# Side-chain swaps in an antibody Fv against a Chlorobiales blue light sensor protein

Target, the blue light sensor protein from Chlorobiales (possibly one domain of it): MGLYRLVYYSVASDTLSLEDVKEISRKASLNNAKRAISGALLFCEGKFLQTLEGGIHEVNYTLSRIMQDPRHKDIKLLEFKRVAKRMFRGWDMSLVFFATAREFQAEYSKYSAVREFDPLAMEPESCIELLHELIEKSRRNPLTMSAA

Starting Fv, with heavy (H:) and light (L:) chains each numbered sequentially: VH: EVQLQESGPSLVKPSQTLSLTCSVTGDSVKLYVWSWIRKFPGNKLEYMGYIRYDGSTKYHPSLKSRISITRDTSKNQYYLQLNSVTTEDTATYYCASGAGTVWGAGTTVTVSS VL: DIVLTQSPATLSVTPGDSVSLSCRASQSVGKYLHWYQQKSHESPRLLIKYANMRNSGIPSRFSGSGSGTDFTLSINSVETEDFGMYFCQQDLKGNVTFGGGTKLEIK

Structure prediction before any mutation:
């Protein structure tokens, strides 16, 4: 059974609240643990960037549920491929969130030519690396507004 | 838990400006969307508008010429300003997160000479 | 503007009855339809979000259904604490509007 990773981008609904984002993260963590899915979710500037890792059936099932969720729109699957090993720890979904990309400019500027948070202008591998860097930084320095 | 609390005058004279404050605890007003909603006598609700994480605003079309929603991120507060009030602006005013995920307790404002 | 029409305006029931409240949108709102309860002298409380998702802490006797233009809030076995006003709300593209409400009262 092979290990797969996807990354997607989406735009939050116009009136999404922090409570909605926290509920998304909590439910995702519970469901991901049951399906042996790991990953990370970033919310920034009204946009979601998410990666999921797991078996091909479980990741595809989870993606299908995500595609139907009304709390976001304009969903773009940036990459979906077989991988050799997991990059994200645990079975739960790590969440980080920021008001603007300026709050993580040192990390973001390595991958983006623009100041706005725009995952569509980044390489898919760069999106995954950014997510990993932000999650690891969040665990070491809780100055971010992460729920974890 | 996020909590919201309205404060301001309970009585405002016609043609004056109504100014209300929403104090937010348990979350930051610089994130997501924060709104003002009012309930008229007779149980009619009106969504007045919101302020987003980037400071941008959107207002009900009927209020656009006289409403302002602002925030002070250092105090973790956001504000409603409604100019040129009339007796038709008498209502209970609520602050709320998003479209109404969490609501403040409400403050009743009467516009009367 | 998207107009939400709620019916009936008043619904008189005995505790234990099961009821359905209707909300019709003047144009499709997809699943961007939410339901609120407001009891006398209280703030509104979110019951159902996105047509059919129960908000945290809401009893299972409340459920929502519908999409597009026709939506229903169902209360299975009404309890005495359920009497009050019920509002639907749409927030499609941030142009938020409320319905006129349905009053649920004791027969």
């Amino acid at each position: 059974m092979g290990l797969y990773r996807l990354v997607y981008y989406s735009v939050a609904s116009d009136t999404l609240s922090l409570e909605d984002v926290k509920e998304i993260s909590r439910k995702a963590s519970l469901n991901n643990a049951k399906r042996a899915i790991s990953g990370a979710l970033l919310f920034c500037e009204g946009k979601f960037l998410q990666t999921l890792e797991g078996g091909i059936h479980e990741v595809n099932y989870t993606l299908s549920r995500i595609m139907q969720d009304p709390r976001h729109k304009d969903i773009k699957l940036l990459e979906f491929k077989r991988v050799a090993k997991r990059m994200f720890r645990g079975w739960d979904m790590s969440l980080v969130f920021f008001a603007t990309a300026r709050e993580f400019q040192a990390e973001y500027s390595k991958y983006s030519a623009v100041r706005e948070f725009d995952p569509l202008a980044m390489e898919p591998e760069s999106c995954i690396e950014l997510l990993h860097e932000l999650i690891e930084k969040s665990r070491r320095n809780p100055l971010t507004m992460s729920a974890a | 838990e996020v909590q919201l609390q309205e404060s301001g005058p309970s009585l405002v004279k016609p043609s004056q400006t109504l100014s209300l404050t929403c104090s937010v605890t348990g979350d930051s007003v610089k994130l997501y969307v924060w709104s003002w909603i009012r309930k008229f006598p007779g149980n009619k609700l009106e969504y007045m508008g919101y302020i987003r994480y980037d400071g941008s605003t959107k207002y009900h079309p009927s209020l656009k010429s006289r409403i302002s929603i602002t925030r002070d991120t250092s105090k973790n507060q956001y504000y409603l300003q409604l100019n040129s009030v009339t007796t038709e602006d008498t209502a209970t005013y609520y602050c709320a997160s998003g479209a109404g995920t969490v609501w403040g307790a409400g403050t009743t404002v009467t516009v009367s000479s | 503007d998207i107009v939400l029409t709620q019916s009936p305006a008043t619904l008189s029931v005995t505790p234990g009855d099961s009821v359905s409240l209707s909300c019709r949108a003047s144009q499709s709102v997809g699943k961007y339809l939410h339901w609120y309860q407001q009891k006398s002298h209280e703030s509104p409380r979110l019951l159902i979000k996105y047509a059919n998702m129960r908000n945290s802490g809401i009893p299972s006797r409340f459920s929502g259904s519908g999409s597009g233009t026709d939506f229903t809030l169902s209360i299975n076995s009404v309890e005495t604490e359920d009497f009050g006003m019920y509002f639907c709300q749409q927030d499609l593209k941030g142009n938020v509007t409320f319905g006129g409400g349905t009053k649920l009262e004791i027969k």

All structures and outcomes here come from computed predictions of the interface, not from measurements.

## H:V102L and L:K93E

In the starting design, H:V102 in CDR-H3 grazes target E19, and L:K93 in CDR-L3 grazes target D14. With leucine and glutamate in their places, the modelled interaction is essentially unchanged, and neither swap is kept. H:L102 finds no lasting contact, L:E93 still only brushes D14, and H:A99 loses its packing on T15. Both positions seem peripheral.

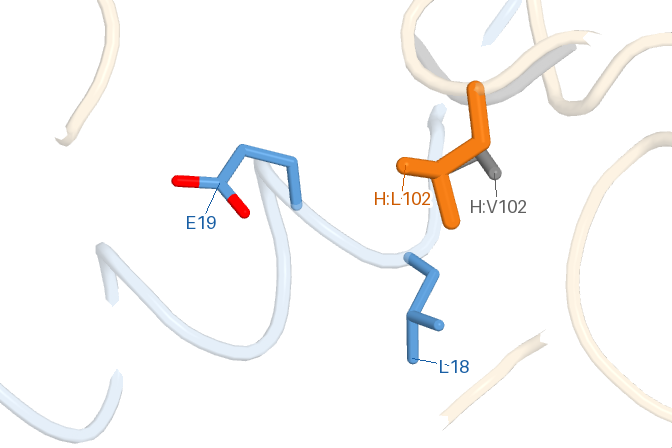
H:V102L near target L18 and E19, with the old side chain gray, the new one orange and target residues blue. Here and below, any dashes link polar atoms that lie close in one sampled model; the text goes by what most predictions agree on, which may be fewer bonds.

## L:L92H and L:K93E

This variant pairs the same glutamate swap, beside target D14, with histidine at L:L92, a CDR-L3 residue with no consistent target contact. The modelled interaction gets stronger, making this the best design so far. L:H92 also lacks a stable contact and L:E93 remains marginal, so the contacts do not explain the gain.

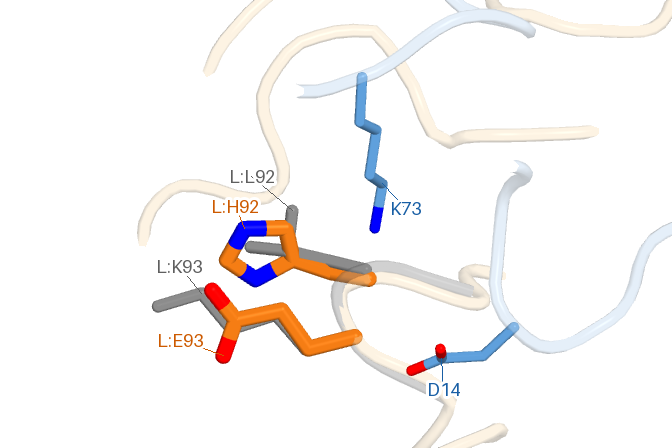
L:K93E and L:L92H with target D14 and K73.

## H:Y32W and L:Y32I

H:Y32 in CDR-H1 lies against target S17, L18, V21 and F97, while L:Y32 in CDR-L1 rests on P70 and hydrogen-bonds to its backbone. Swapping both leaves the modelled interaction far weaker, and the variant is dropped. No reliable pose emerges. Tryptophan may fit the heavy-chain site poorly, though the isoleucine could also contribute.

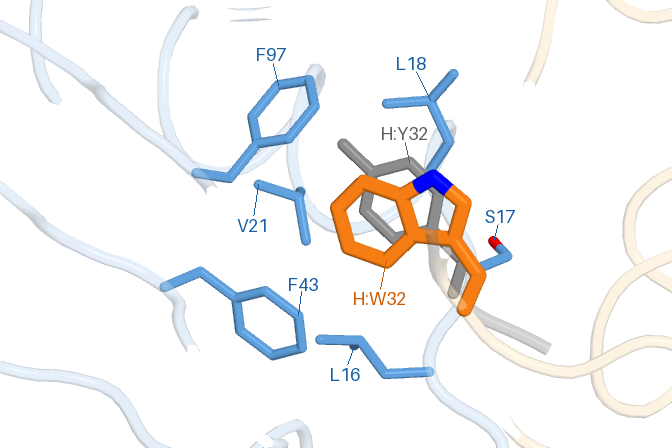
H:Y32W with target L16, S17, L18, V21, F43 and F97.

## H:K30L and H:W34L

Both swaps put leucine into CDR-H1, where H:K30 skims target A99 and E103 and H:W34 has no persistent contact. The result is a stronger modelled interaction, and both are carried forward. H:L30 packs against L18 and A99, although H:D27 loses L18 and H:Y32 loses V21 and F97. Leucine plausibly suits this nonpolar patch better than lysine. H:L34 stays off the target but could help by reshaping the loop.

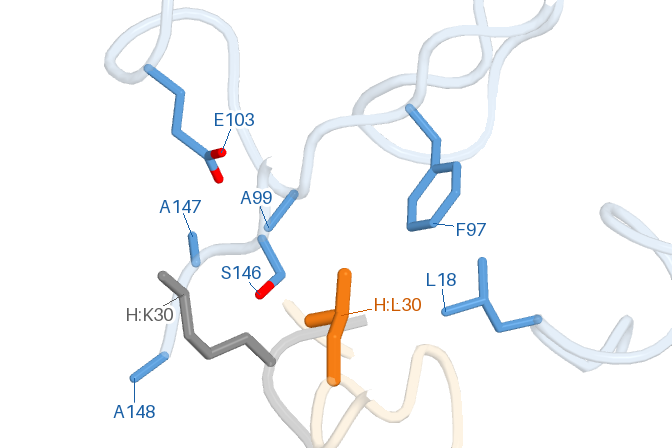
H:K30L with target residues including L18, F97, A99 and E103.

## H:R52H and L:G94D

H:R52 in CDR-H2 hydrogen-bonds to the backbone of target D14, and L:G94 in CDR-L3 bonds to D14 through its own backbone. The modelled interaction weakens sharply with these swaps, so both are discarded. The complex has no dependable pose. Removing a positive charge and adding a negative one beside an aspartate is a plausible cause.

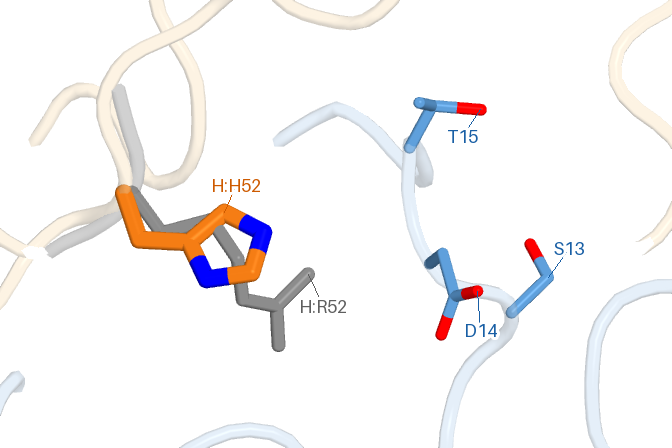
H:R52H with target S13, D14 and T15, the variant laid onto the earlier design's pose.

## L:Y32A and L:D91S

These swaps shorten L:Y32, which contacts target P70 and its backbone, and L:D91 in CDR-L3, which hydrogen-bonds to T15. Together they strengthen the modelled interaction and join the best design so far. L:A32 has no regular contact and L:S91 only grazes T15, but L:M53 now packs on R71. Smaller side chains may let the light chain settle closer, or losing an acid may help near the acidic target loop.

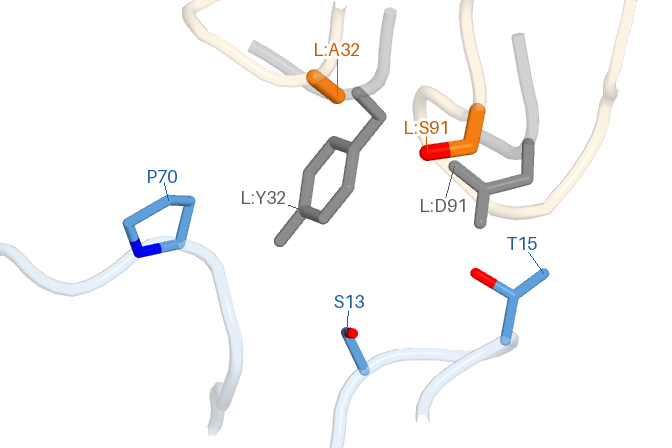
L:Y32A and L:D91S with target S13, T15 and P70.

## H:V33Y and L:G94K

H:V33 in CDR-H1 sits against target T15 and bonds through its backbone to S17, while L:G94 holds its backbone bond to D14. This variant has a much weaker modelled interaction and is set aside. Its pose cannot be placed with confidence. Both swaps add bulk where backbone approaches the target, suggesting crowding, which would also fit the earlier aspartate at L:G94.

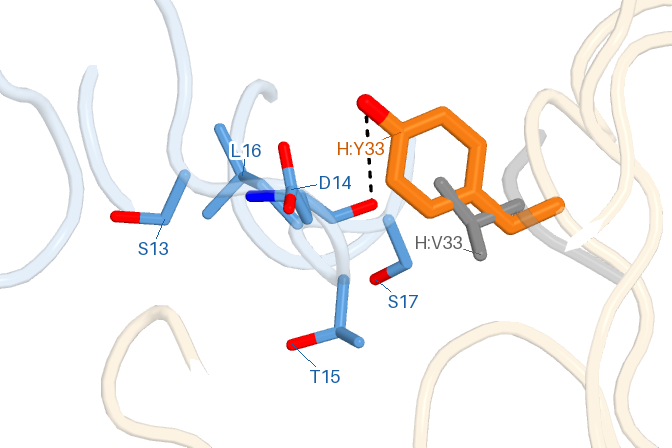
H:V33Y with target S13 through S17.

## H:R52Y and H:S97H

H:R52 lies along target D14 and bonds to its backbone, and H:S97 in CDR-H3 hydrogen-bonds to E19. Once they become tyrosine and histidine, the modelled interaction is far weaker, and neither is retained. No trustworthy pose remains to inspect. Rings may be poor substitutes for a flexible arginine and a compact serine facing acidic residues.

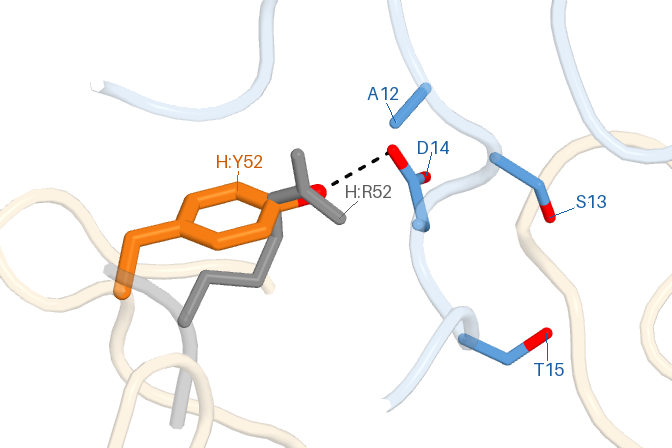
H:R52Y with target A12, S13, D14 and T15.

## H:L31F and H:R52Y

Here the tyrosine swap at H:R52, beside target D14, accompanies phenylalanine at H:L31 in CDR-H1. That leucine nestles against L18, F97, F98 and A99 and forms a backbone-to-backbone bond with L18. The modelled interaction gets weaker, so the best design so far stands.

H:F31 keeps the packing but not the bond, while H:Y52 stays against D14 and bonds to the A12 backbone instead. The pose moves, breaking the salt bridges from H:D27 to K22 and L:K49 to E23. The previous variant also carried H:R52Y and fared worse still, which hints that H:S97H is costly.

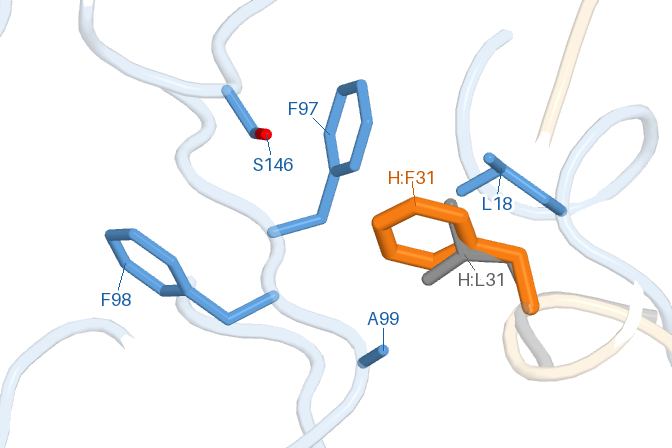
H:L31F with target L18, F97, F98, A99 and S146.

## H:Y50H and L:Y50V

H:Y50 in CDR-H2 rests on target T15, and L:Y50 in CDR-L2 covers P70 and R71. Replacing both tyrosines weakens the modelled interaction, and the swaps are not adopted. H:H50 merely brushes D14 and T15, and L:V50 keeps P70 but loses R71. A new salt bridge from H:K58 to D14 apparently cannot offset the reduced packing.

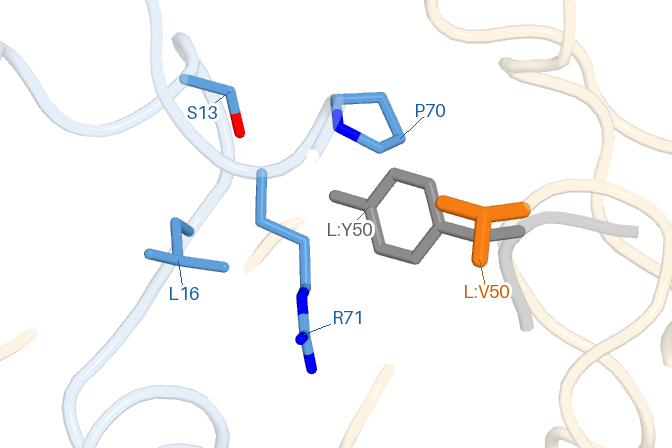
L:Y50V with target S13, L16, P70 and R71.

## H:L30F and L:Y50F

Phenylalanine replaces both H:L30, which touches target A99, and L:Y50, which touches P70 and R71. The modelled interaction holds about level, and the best design so far is retained. H:F30 keeps A99, while L:F50 keeps its partners and adds L16, suggesting that the ring matters more than the hydroxyl.

The pose shifts, and gains and losses seem to cancel. H:Y32 reaches F43, H:T101 bonds to S17 and H:V102 packs on E19, but H:L31 leaves L18 and the H:D27 salt bridge breaks.

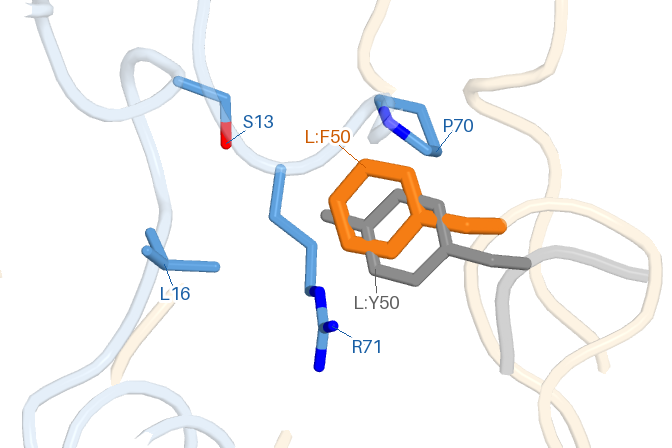
L:Y50F with target S13, L16, P70 and R71.

## H:Y32S and H:A99N

H:Y32 now spans target S17, L18 and E19, and H:A99 in CDR-H3 sits on T15. A far weaker modelled interaction follows these swaps, and both are dropped. H:S32 only skims S17, whereas H:N99 hydrogen-bonds to S17, D20 and the T15 backbone. H:Y53 and H:T101 also gain bonds, but H:D27, H:L31 and H:V33 lose their links to K22, L18 and S17. New polar contacts probably cannot replace a well-seated CDR-H1.

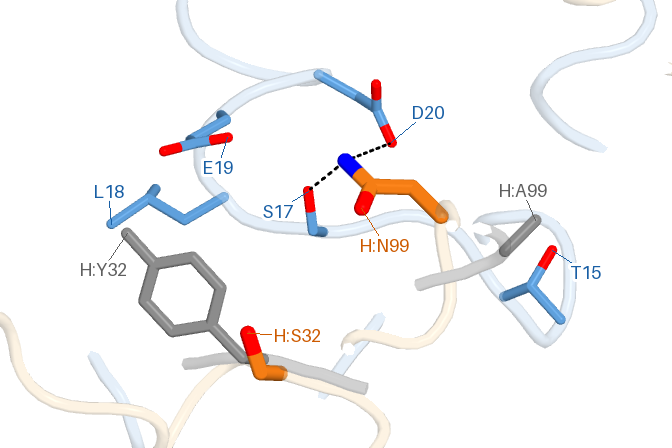
H:Y32S and H:A99N with target T15 and S17 through D20.

## H:G98N and L:E93H

H:G98 in CDR-H3 lightly touches target T15 and S17, and L:E93 lightly touches D14. The pair of swaps greatly weakens the modelled interaction and is not carried forward. H:N98 bonds to S17, while L:H93 only grazes D14 and K73. H:L30 and H:L31 come away from A99, and H:D27 from K22. A side chain in place of glycine may push the neighbouring CDR-H1 out of position.

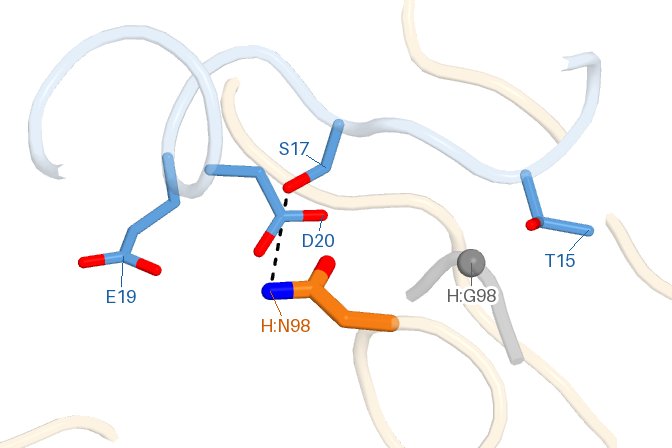
H:G98N with target T15, S17, E19 and D20.

## H:Y32K and H:Y53R

Basic residues replace H:Y32, lying over target S17 to E19, and H:Y53 in CDR-H2, which packs against F43 and G46 and bonds to the L16 backbone. The modelled interaction becomes much weaker, and the variant is discarded. Its pose is uncertain. Flexible, charged chains probably cannot reproduce the tyrosines' fit against partly nonpolar surfaces.

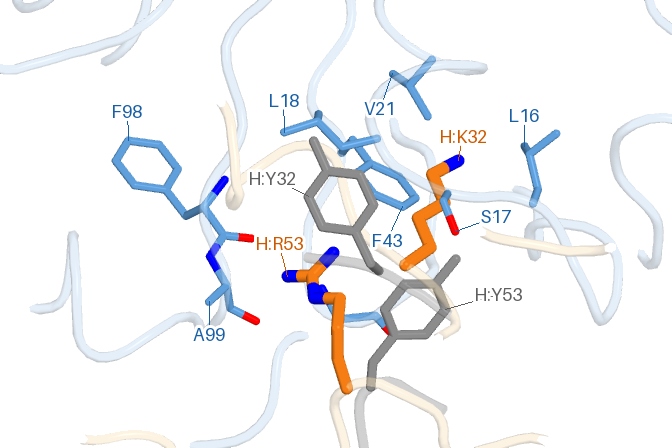
H:Y53R and H:Y32K with target residues including L16, L18, F43 and E45, the variant laid onto the earlier design's pose.

## H:R52N and H:Y53L

These neighbours bond to the target backbone at D14 and L16, respectively, and H:Y53 also lies against F43 and G46. Swapping them makes the modelled interaction far weaker, so the best design so far is unchanged. In an altered pose, H:N52 has no stable partner, H:L53 lands on K137, and H:S97 loses its bond to E19. The original pair likely helps fix the binder's position.

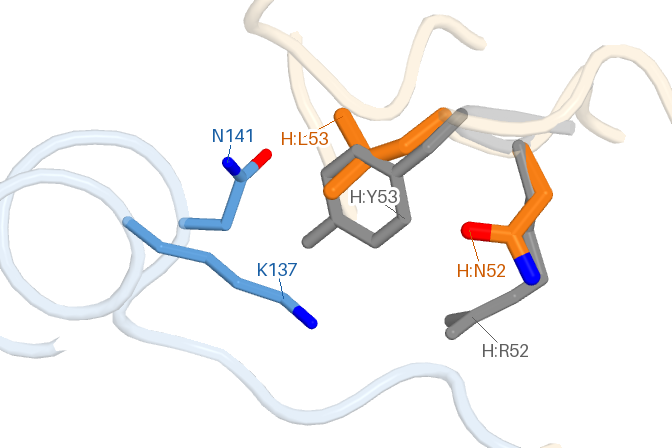
H:Y53L and H:R52N with target K137 and N141, the old binder laid onto the new pose.

## H:T101I and L:V96F

H:T101 in CDR-H3 leans on target E19, and L:V96 in CDR-L3 just reaches T15. With these larger, nonpolar residues the modelled interaction weakens steeply, and neither is kept. H:I101 stays on E19 and L:F96 packs on T15, but H:Y32 loses S17 and L:G94 loses its bond to D14. The added bulk may displace the target loop.

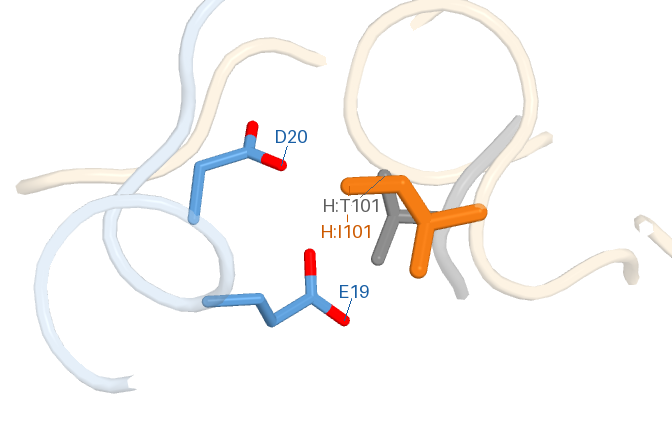
H:T101I with target E19 and D20.

## H:A99F and H:T101D

Both swaps fall in CDR-H3, where H:A99 contacts target T15 and H:T101 contacts E19. The modelled interaction ends up much weaker, and the variant is dropped. H:F99 still meets T15, but H:D101 sits close to the like-charged D20. The pose changes, losing the bonds from H:L31 to L18 and H:S97 to E19. Charge repulsion, crowding or both could be responsible.

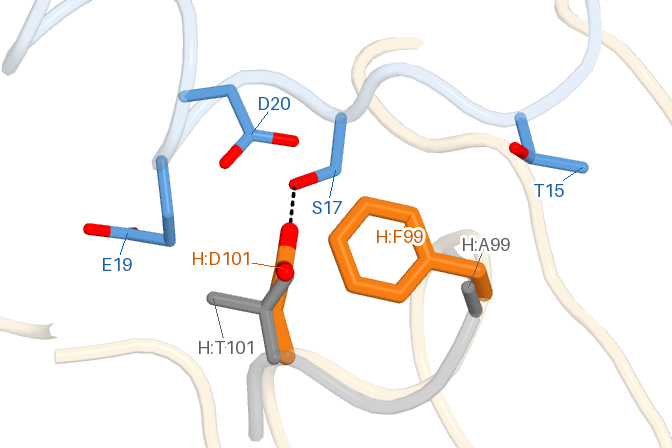
H:T101D and H:A99F with target T15, S17, E19 and D20.

## The final design and what the target favors

The best design overall carries H:K30L, H:W34L, L:Y32A, L:D91S, L:L92H and L:K93E. Its modelled interaction is far stronger than that of the start, and its interface is predicted with confidence.

Final sequence: VH: EVQLQESGPSLVKPSQTLSLTCSVTGDSVLLYVLSWIRKFPGNKLEYMGYIRYDGSTKYHPSLKSRISITRDTSKNQYYLQLNSVTTEDTATYYCASGAGTVWGAGTTVTVSS VL: DIVLTQSPATLSVTPGDSVSLSCRASQSVGKALHWYQQKSHESPRLLIKYANMRNSGIPSRFSGSGSGTDFTLSINSVETEDFGMYFCQQSHEGNVTFGGGTKLEIK

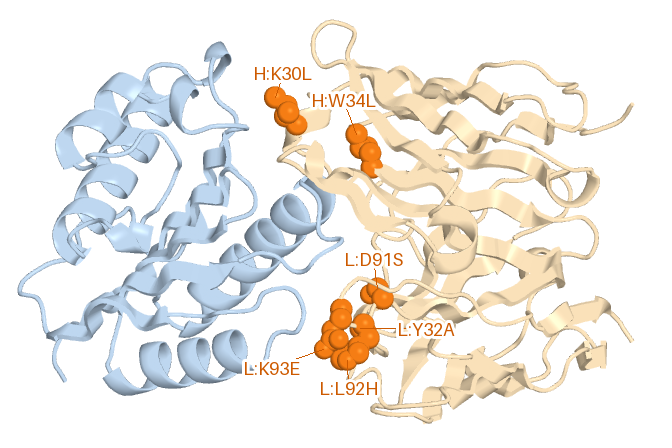
The final complex, with the target pale blue, the binder pale orange and side chains that differ from the start as orange spheres.

Because swaps came in pairs, preferences at single positions are inferences. The predictions favor a close fit around target D14 to E19, with H:R52 and L:G94 at D14, H:Y32 over S17 to E19, and H:Y53 bonding to the L16 backbone beside F43. Around T15, they favor compact H:V33 and H:A99 alongside aromatic H:Y50. Small H:S97, H:G98 and H:T101 suit the stretch leading to the acidic E19 and D20.

The nonpolar patch of L18, F97, F98 and A99 favors leucine at H:31 and a hydrophobic residue at H:30. P70 and R71 favor an aromatic ring at L:50, supported by L:M53, with small residues at L:32 and L:91. H:D27 and L:K49 complement the charges of K22 and E23.

The predictions argue against extra bulk around the D14 to S17 loop, new acids beside D14 at L:94 or beside D20, and hydrogen bonds gained at the expense of CDR-H1 packing.